Scientist: The target is an HPF/RaiA family ribosome-associated protein from Nocardioides: MEIQINADKHVAVDDQLRDRVREELDSVLAHVEHTVTRVEVHFRDDSPVRAVGPHIRCLLEARPSGREPVTVEAIAATATEALVGARHKLEARLQHVFDRVGATRLRATIRGR

The starting nanobody, numbered sequentially along its chain, is: QVQLVESGGGLVQPGGSLRLSCAASGFTLSGYMVNWYRQVPGQGLEWVTSIYVDGETNYADSVKGRFTVSRDNPKSTVSLQMNSLKPEDTGVYYCMAEYRYYADDLHWGQGTQVTVSS

Modelled complex:
Amino acid sequence: MEIQINADKHVAVDDQLRDRVREELDSVLAHVEHTVTRVEVHFRDDSPVRAVGPHIRCLLEARPSGREPVTVEAIAATATEALVGARHKLEARLQHVFDRVGATRLRATIRGR
Amino acid sequence: QVQLVESGGGLVQPGGSLRLSCAASGFTLSGYMVNWYRQVPGQGLEWVTSIYVDGETNYADSVKGRFTVSRDNPKSTVSLQMNSLKPEDTGVYYCMAEYRYYADDLHWGQGTQVTVSS
């Protein structure tokens, strides 16, 4: 699975964030890897003014072969929190695929974590 | 002022070809993924094909090998070449442009009718 990370100039993407992105997406997409071969990750600072604090948006675009794109997004105070929120939404959108491909382990893992 | 407009629909016999165009005005298609959907009356929308910002393409199995999507960012257009048309390809074809950095920044066209009939 190929992961591409993009960010606007106001969001720093360091090695820790890159590692976290791979960890979060690999765990969710492990059951659909033969169908989803590429995921794009986009971080953006949506704060119109920094006086209230940053609003970090994370958008995930999954490119399933032979199926329409799946795009989800979340907004949070940090890039990591936004990533985790968007990953939960992606997981929810892919629930049917997970259930059909072997979801017993996935259900137990998600709830136990 | 911001518009996405499809054209090129029409009536064609089975085995024929049509070329649909999707043109943006009031904005540029650079930075947008462009999708084609079709709707048969009484049914939901069916995804047909997508062309991503980087030019990568993806097709529904029902059209793969027969349809080719392409983009011309300087002209703010996307084209859908439809070959070997079948009666089941009949429907209203919509383009939708979705911005890479905002899931809610998207534009729908008005649709163009494609009819494949003897």
């Amino acid at each position: 699975m190929e992961i591409q990370i993009n960010a606007d100039k106001h969001v720093a993407v360091d090695d820790q964030l890159r590692d976290r992105v791979r960890e979060e997406l690999d765990s969710v997409l492990a059951h659909v890897e033969h169908t989803v071969t590429r995921v794009e990750v986009h971080f953006r600072d949506d704060s119109p003014v920094r006086a209230v604090g940053p609003h970090i948006r994370c958008l995930l675009e999954a490119r399933p072969s032979g199926r329409e794109p799946v795009t989800v997004e979340a907004i949070a105070a940090t890039a990591t929190e936004a990533l985790v929120g968007a990953r939960h939404k992606l997981e929810a959108r892919l629930q049917h695929v997970f259930d059909r491909v072997g979801a017993t382990r996935l259900r137990a893992t998600i709830r136990g974590r | 002022q911001v518009q996405l407009v499809e054209s090129g629909g029409g009536l064609v016999q089975p085995g024929g070809s049509l070329r649909l165009s999707c043109a943006a005005s009031g904005f540029t298609l650079s930075g947008y993924m462009v999708n084609w959907y079709r709707q048969v009356p009484g049914q939901g929308l069916e995804w047909v094909t997508s062309i991503y910002v980087d030019g990568e393409t993806n097709y529904a199995d029902s059209v793969k090998g027969r349809f080719t999507v392409s983009r011309d960012n300087p002209k703010s257009t996307v084209s859908l070449q439809m070959n070997s048309l079948k009666p089941e390809d009949t429907g209203v074809y919509y383009c939708m442009a979705e911005y890479r950095y905002y899931a809610d920044d998207l534009h729908w066209g008005q649709g163009t009718q494609v009819t494949v009939s003897s």

Colleague: Every structure and outcome here is computed, with nothing measured in a lab.

Scientist: What does Y102D, in the binder's CDR3, do?

Colleague: This mutant is predicted to bind more tightly. Tyr102 lies against the target's Arg44 and Arg57, hydrogen bonding to Arg44, whereas Asp102 forms salt bridges with both. That pairing of charges probably outweighs the nearness of the target's acidic Glu73 and the loss of binder Ala103's packing against it. Y102D is carried forward.

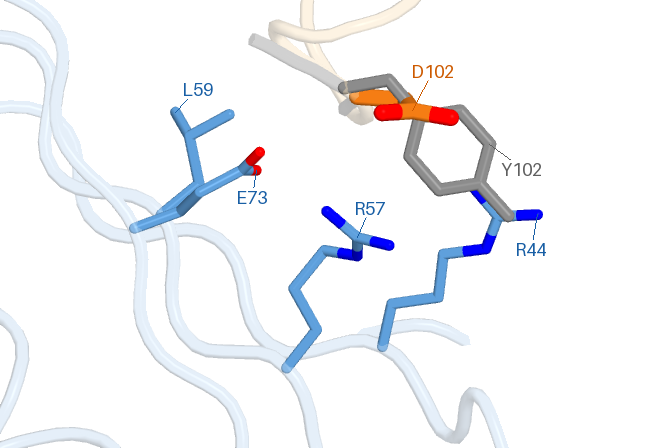
Y102D beside target Arg44, Arg57 and Glu73, with the old binder laid onto the new pose, the old side chain gray, the new one orange and target residues blue. Dashes in these pictures mark polar contacts in a single prediction; a bond that most other predictions lack is treated as absent in the text.

Scientist: What about M33Q, in CDR1?

Colleague: The predicted effect is strongly negative. Met33 rests on Pro69 in a target loop, and with glutamine there is no reliable model of the complex. A polar amide may replace that nonpolar contact poorly, at least in this design.

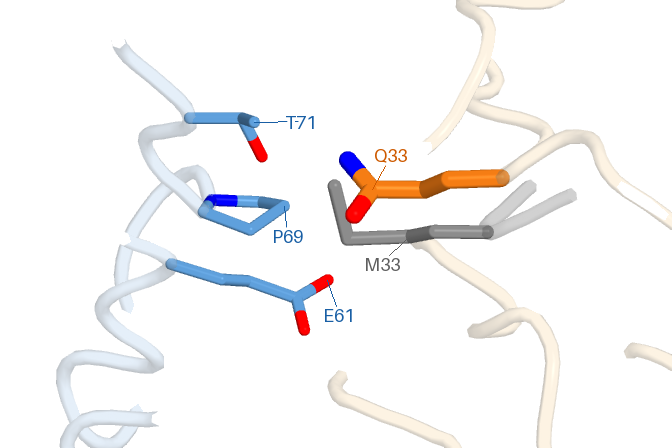
M33Q with target Glu61, Pro69 and Thr71.

Scientist: Suppose S50R and Y52P in CDR2 come together with R100I and D102T in CDR3.

Colleague: That is computed to be very unfavorable, with no dependable pose. Ser50 and Tyr52 normally sit against the target's Pro69, while Arg100 and Asp102 make salt bridges to its strands. Isoleucine and threonine cannot make such bridges, and proline restricts the backbone, but no single replacement can be blamed.

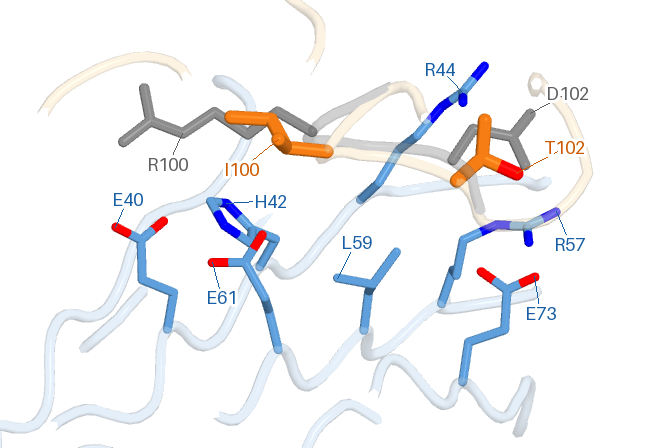
R100I and D102T near target Glu40, Arg44 and Arg57, overlaid on the earlier pose.

Scientist: How does Y52F fare alone?

Colleague: It is predicted to bind much more weakly. Tyr52 lies across the target's Glu61, Arg63 and Pro69, and the mutant has no convincing placement. Phenylalanine lacks only the hydroxyl, which may suit those charged neighbors, but the contacts don't explain so large a drop.

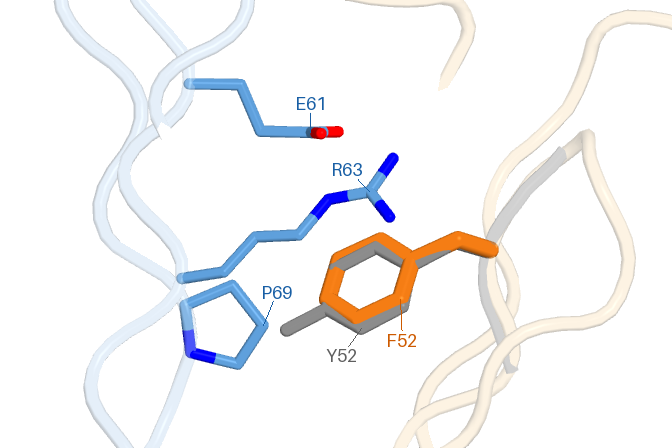
Y52F with target Glu61, Arg63 and Pro69, overlaid on the earlier pose.

Scientist: And M33A?

Colleague: The predicted effect is negative by a wide margin. Ala33 gives up methionine's contact with the target's Pro69 and only grazes Glu61. Binder Glu98 also loses its hydrogen bond to target Thr71. Alanine seems too short to fill the space.

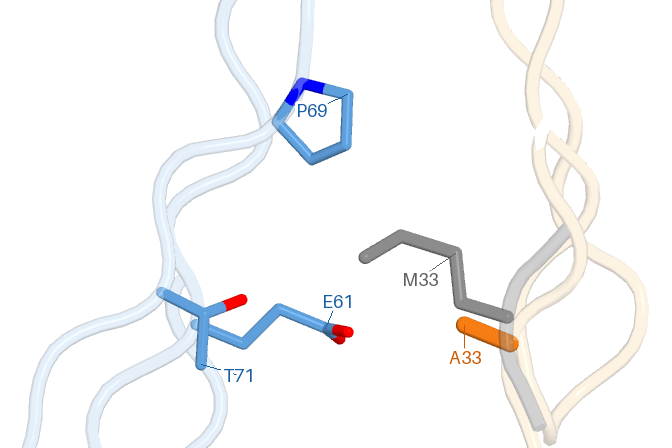
M33A with target Glu61, Pro69 and Thr71.

Scientist: What happens with A103N, in CDR3?

Colleague: This mutant is computed to be highly unfavorable. Ala103 only brushes the target's Leu59, Thr71 and Glu73, yet asparagine leaves the binding pose uncertain. A small side chain may fit best here, though such light contacts don't account for the size of the loss.

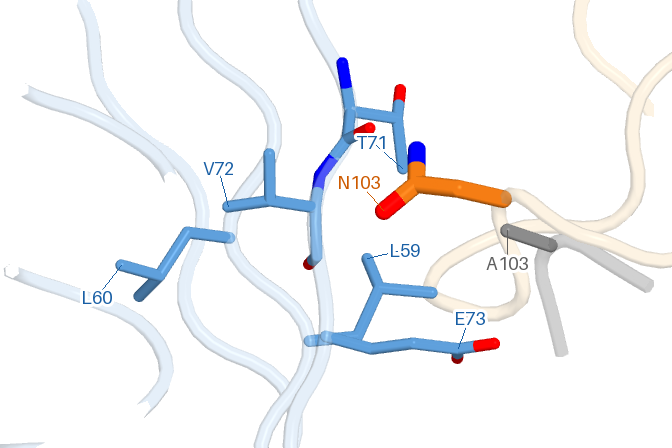
A103N near target Leu59, Thr71 and Glu73, overlaid on the earlier pose.

Scientist: What does S50G do?

Colleague: It is predicted to bind more weakly. Ser50 sits against the target's Pro69, while glycine keeps no consistent contact. Binder Asn35 now meets Pro69, but apparently does not make up for the missing side chain.

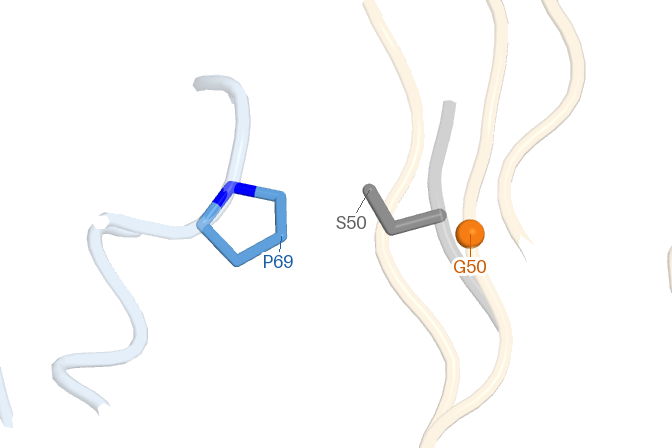
S50G with target Pro69.

Scientist: How about Y101T, in CDR3?

Colleague: The predicted effect is sharply negative, and the complex cannot be modelled with confidence. Tyr101 rests against His42 on a target strand. Short, branched threonine probably cannot supply the reach and broad surface of the aromatic ring.

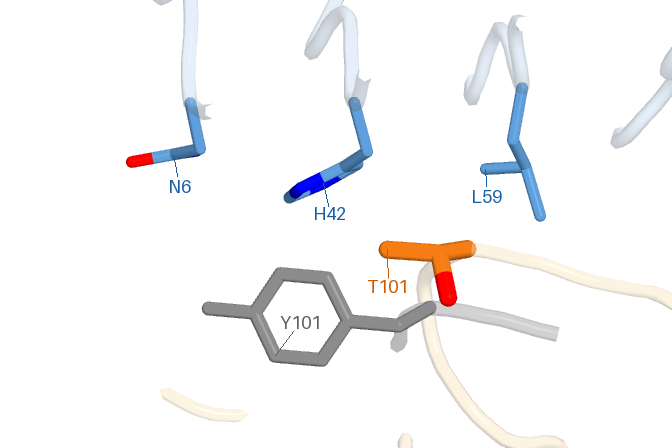
Y101T near target Asn6, His42 and Leu59, overlaid on the earlier pose.

Scientist: And D104G, further along that loop?

Colleague: That is computed to be unfavorable. Asp104 sits near the like charge of the target's Glu73, but also forms a salt bridge with Arg111 in the target's tail. Gly104 hardly meets Glu73, and binder Glu98 loses its hydrogen bond to target Thr71. The lost bonds, and perhaps a looser loop, seem to cost more than easing the repulsion gains.

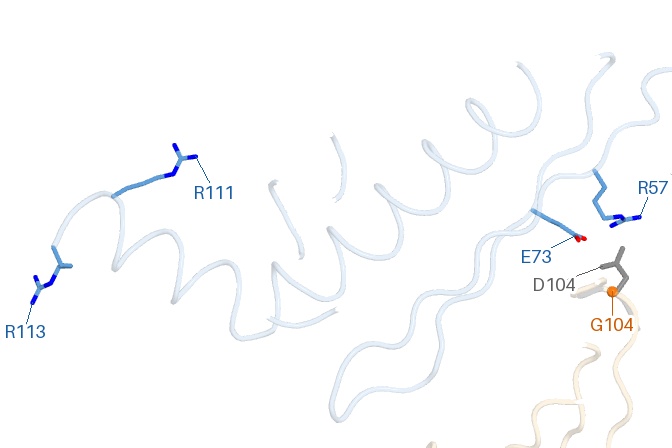
D104G with target Arg57, Glu73, Arg111 and Arg113.

Scientist: What about N58I, in CDR2?

Colleague: The mutant is predicted to bind far more weakly, with no trustworthy pose. Asn58 hydrogen bonds to the target's backbone at Pro64, Gly66 and Arg67. Isoleucine is similar in size but has no polar side-chain atoms, so it likely leaves that stretch of backbone without a partner.

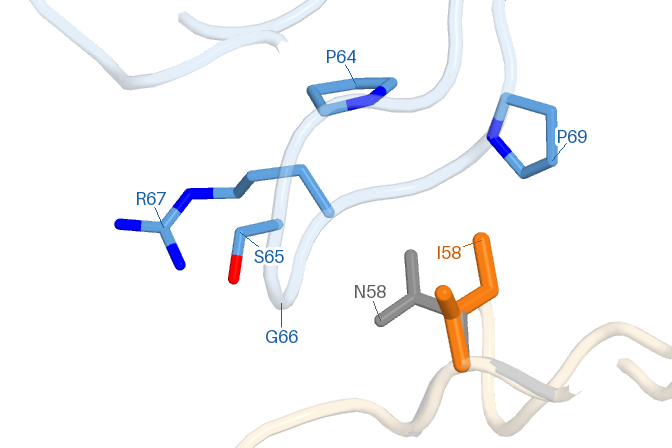
N58I beside the target's Pro64 to Arg67 stretch and Pro69, overlaid on the earlier pose.

Scientist: What if M33G, D54E, N58Y and Y101H are combined?

Colleague: The predicted effect is heavily negative, and no clear pose emerges. The combination alters Met33 at the target's Pro69, Asn58 at its loop backbone and Tyr101 at His42. It also lengthens Asp54, the CDR2 residue bridging to target Arg38 and Arg63. Any of these could contribute.

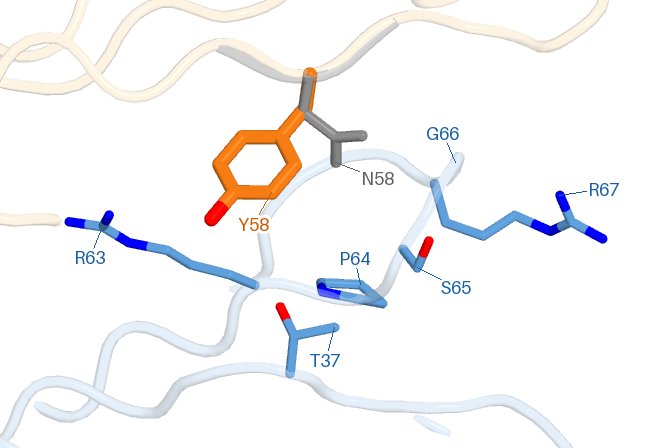
N58Y near target Arg63, Pro64, Gly66 and Arg67, overlaid on the earlier pose.

Scientist: What about M33Q together with Y59Q in CDR2 and E98R and L106F in CDR3?

Colleague: This mutant is predicted to bind more tightly than the best design so far, and all four replacements are kept. Gln33 retains the contact with the target's Pro69 and adds a hydrogen bond to Glu61. Arg98 lies against target Thr71 without Glu98's hydrogen bond. Positions 59 and 106 make only glancing contacts before and after. Elsewhere, binder Ala103 settles against target Glu73 and binder Trp108 against target Ile110, while binder Glu56 loses its salt bridge to target Arg38.

Since M33Q alone is computed to be very unfavorable, its effect appears to depend on its companions. Swapping the acid at 98 for a base may help near the target's Glu61, but nothing isolates that.

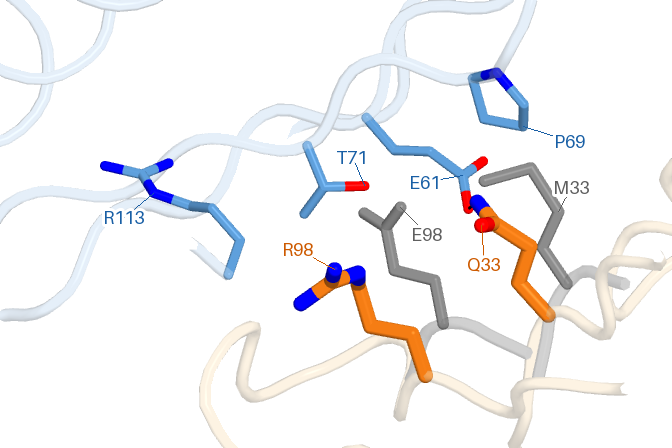
M33Q and E98R with target Glu61, Pro69, Thr71 and Arg113.

Scientist: On that design, what do S50F, Y52I, D54Q and D102Y do?

Colleague: Together they are computed to be strongly unfavorable, leaving the pose unresolved. Phenylalanine might crowd the target's Pro69 where serine fits, and isoleucine removes the ring beside it. Neutral residues at 54 and 102 forfeit salt bridges to target Arg63, Arg44 and Arg57. Their shares of the loss cannot be separated.

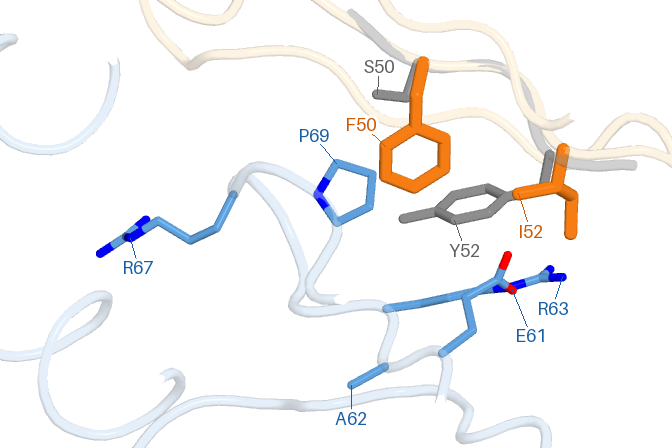
Y52I and S50F near target Glu61, Arg63 and Pro69, overlaid on the earlier pose.

Scientist: How does D102E compare?

Colleague: The predicted effect is essentially neutral, so Asp102 stays. Glu102 keeps the salt bridge to the target's Arg44 and lies against Arg57 instead of bridging to it. The close approach to target Glu73 goes, as does binder Trp108's contact with target Ile110. Negative charge seems to matter more here than exact length.

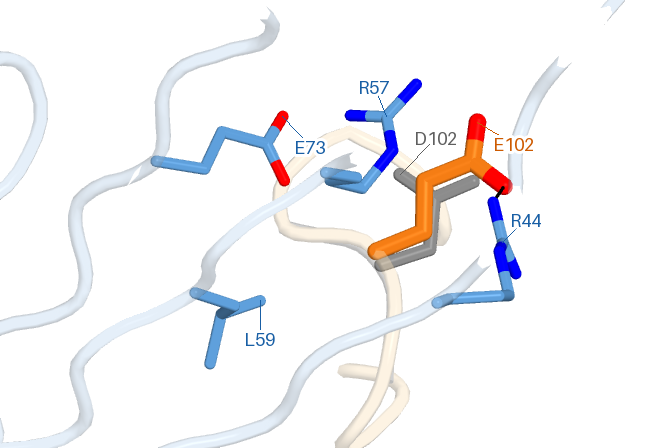
D102E with target Arg44, Arg57, Leu59 and Glu73.

Scientist: And A103R?

Colleague: It is predicted to bind more weakly. Ala103 touches the target's Glu73 and hydrogen bonds to it through the binder backbone. Arg103 instead bonds to the backbone of target Thr71 and stretches along Thr71, Val72 and Glu73. However, it approaches the target's Arg93, and binder Arg100 now sits near target Arg38. Repulsion or bulk may outweigh the broader contact.

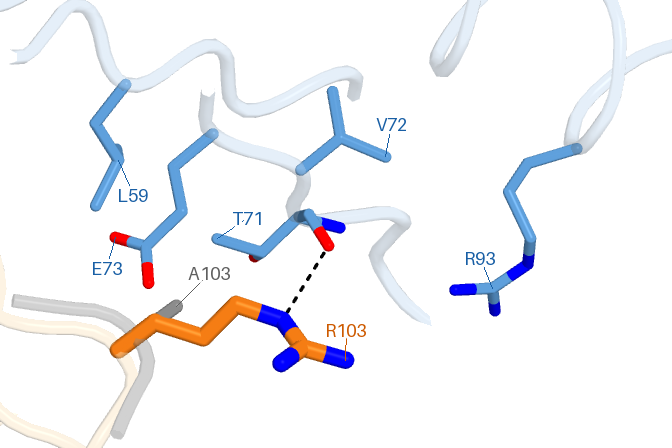
A103R with target Thr71, Val72, Glu73 and Arg93.

Scientist: What comes of Y52F, Q59F, R100G and D102E together?

Colleague: The predicted effect is severely negative, with no credible pose. Arg100's salt bridge to the target's Glu40 is impossible for glycine, while Gln59 only skims target Gly66 to begin with. D102E alone changes little and Y52F alone is very costly in the earlier design, so Y52F is a suspect, though the others may contribute.

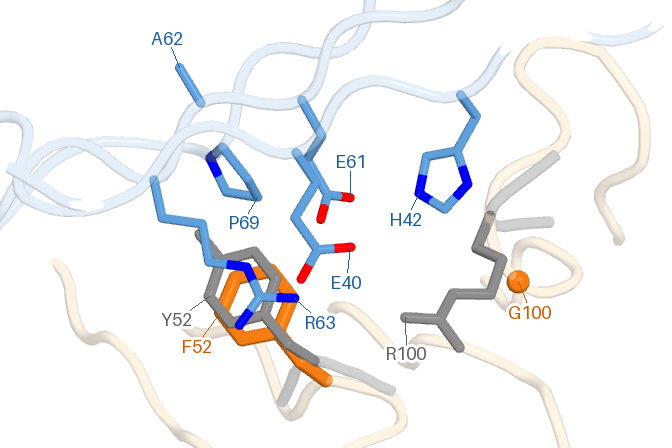
Y52F and R100G near target Glu40, Glu61, Arg63 and Pro69, overlaid on the earlier pose.

Scientist: What does Q33R do?

Colleague: This replacement is computed to be favorable and is kept. Gln33's hydrogen bond to the target's Glu61 gives way to a salt bridge, and Arg33 also hydrogen bonds to Thr71 while staying against Pro69. Arginine's long stem and charged tip appear to suit this mixed patch, even though binder Arg100 ends up near target Arg38.

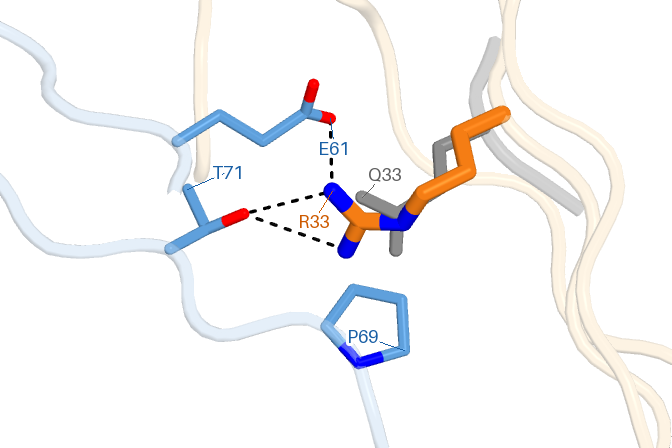
Q33R with target Glu61, Pro69 and Thr71.

Scientist: Which design is best overall?

Colleague: That mutant, which is predicted to bind far more tightly than the starting nanobody and has a confidently modelled interface. It differs from the start by M33R, Y59Q, E98R, Y102D and L106F.

Its sequence is: QVQLVESGGGLVQPGGSLRLSCAASGFTLSGYRVNWYRQVPGQGLEWVTSIYVDGETNQADSVKGRFTVSRDNPKSTVSLQMNSLKPEDTGVYYCMARYRYDADDFHWGQGTQVTVSS

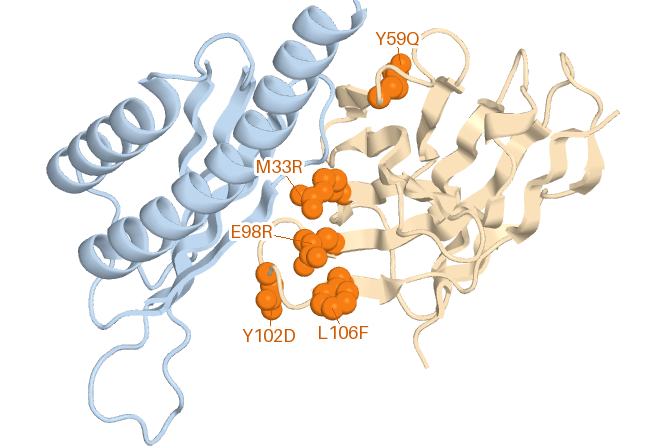
The final complex, with the target pale blue, the binder pale orange and side chains that differ from the start as orange spheres.

Scientist: So what does this target want from a binder?

Colleague: The predictions favor a close fit around the target loop from Ser65 to Pro69. Binder Asn58 bonds to its backbone, and Ser50 and Tyr52 flank Pro69. Framework residues Tyr37 and Trp47 also meet this loop, though neither is varied. Position 33 does best with a long, positive side chain reaching the target's Glu61, at least alongside Arg98.

On the target's strands, the predictions favor an acid at binder position 102 facing Arg44, tyrosine at 101 against His42 and small alanine at 103. The best design also pairs its Arg100 with target Glu40, and its Asp54 and Glu56 with target Arg63, although no mutant tests these alone.

They argue against shrinking the binder's side chains at 33, 50, 101 or 104, removing the hydroxyl at 52, making 58 nonpolar or enlarging 103. A nearby like charge is not reason enough to remove a residue that also forms a salt bridge.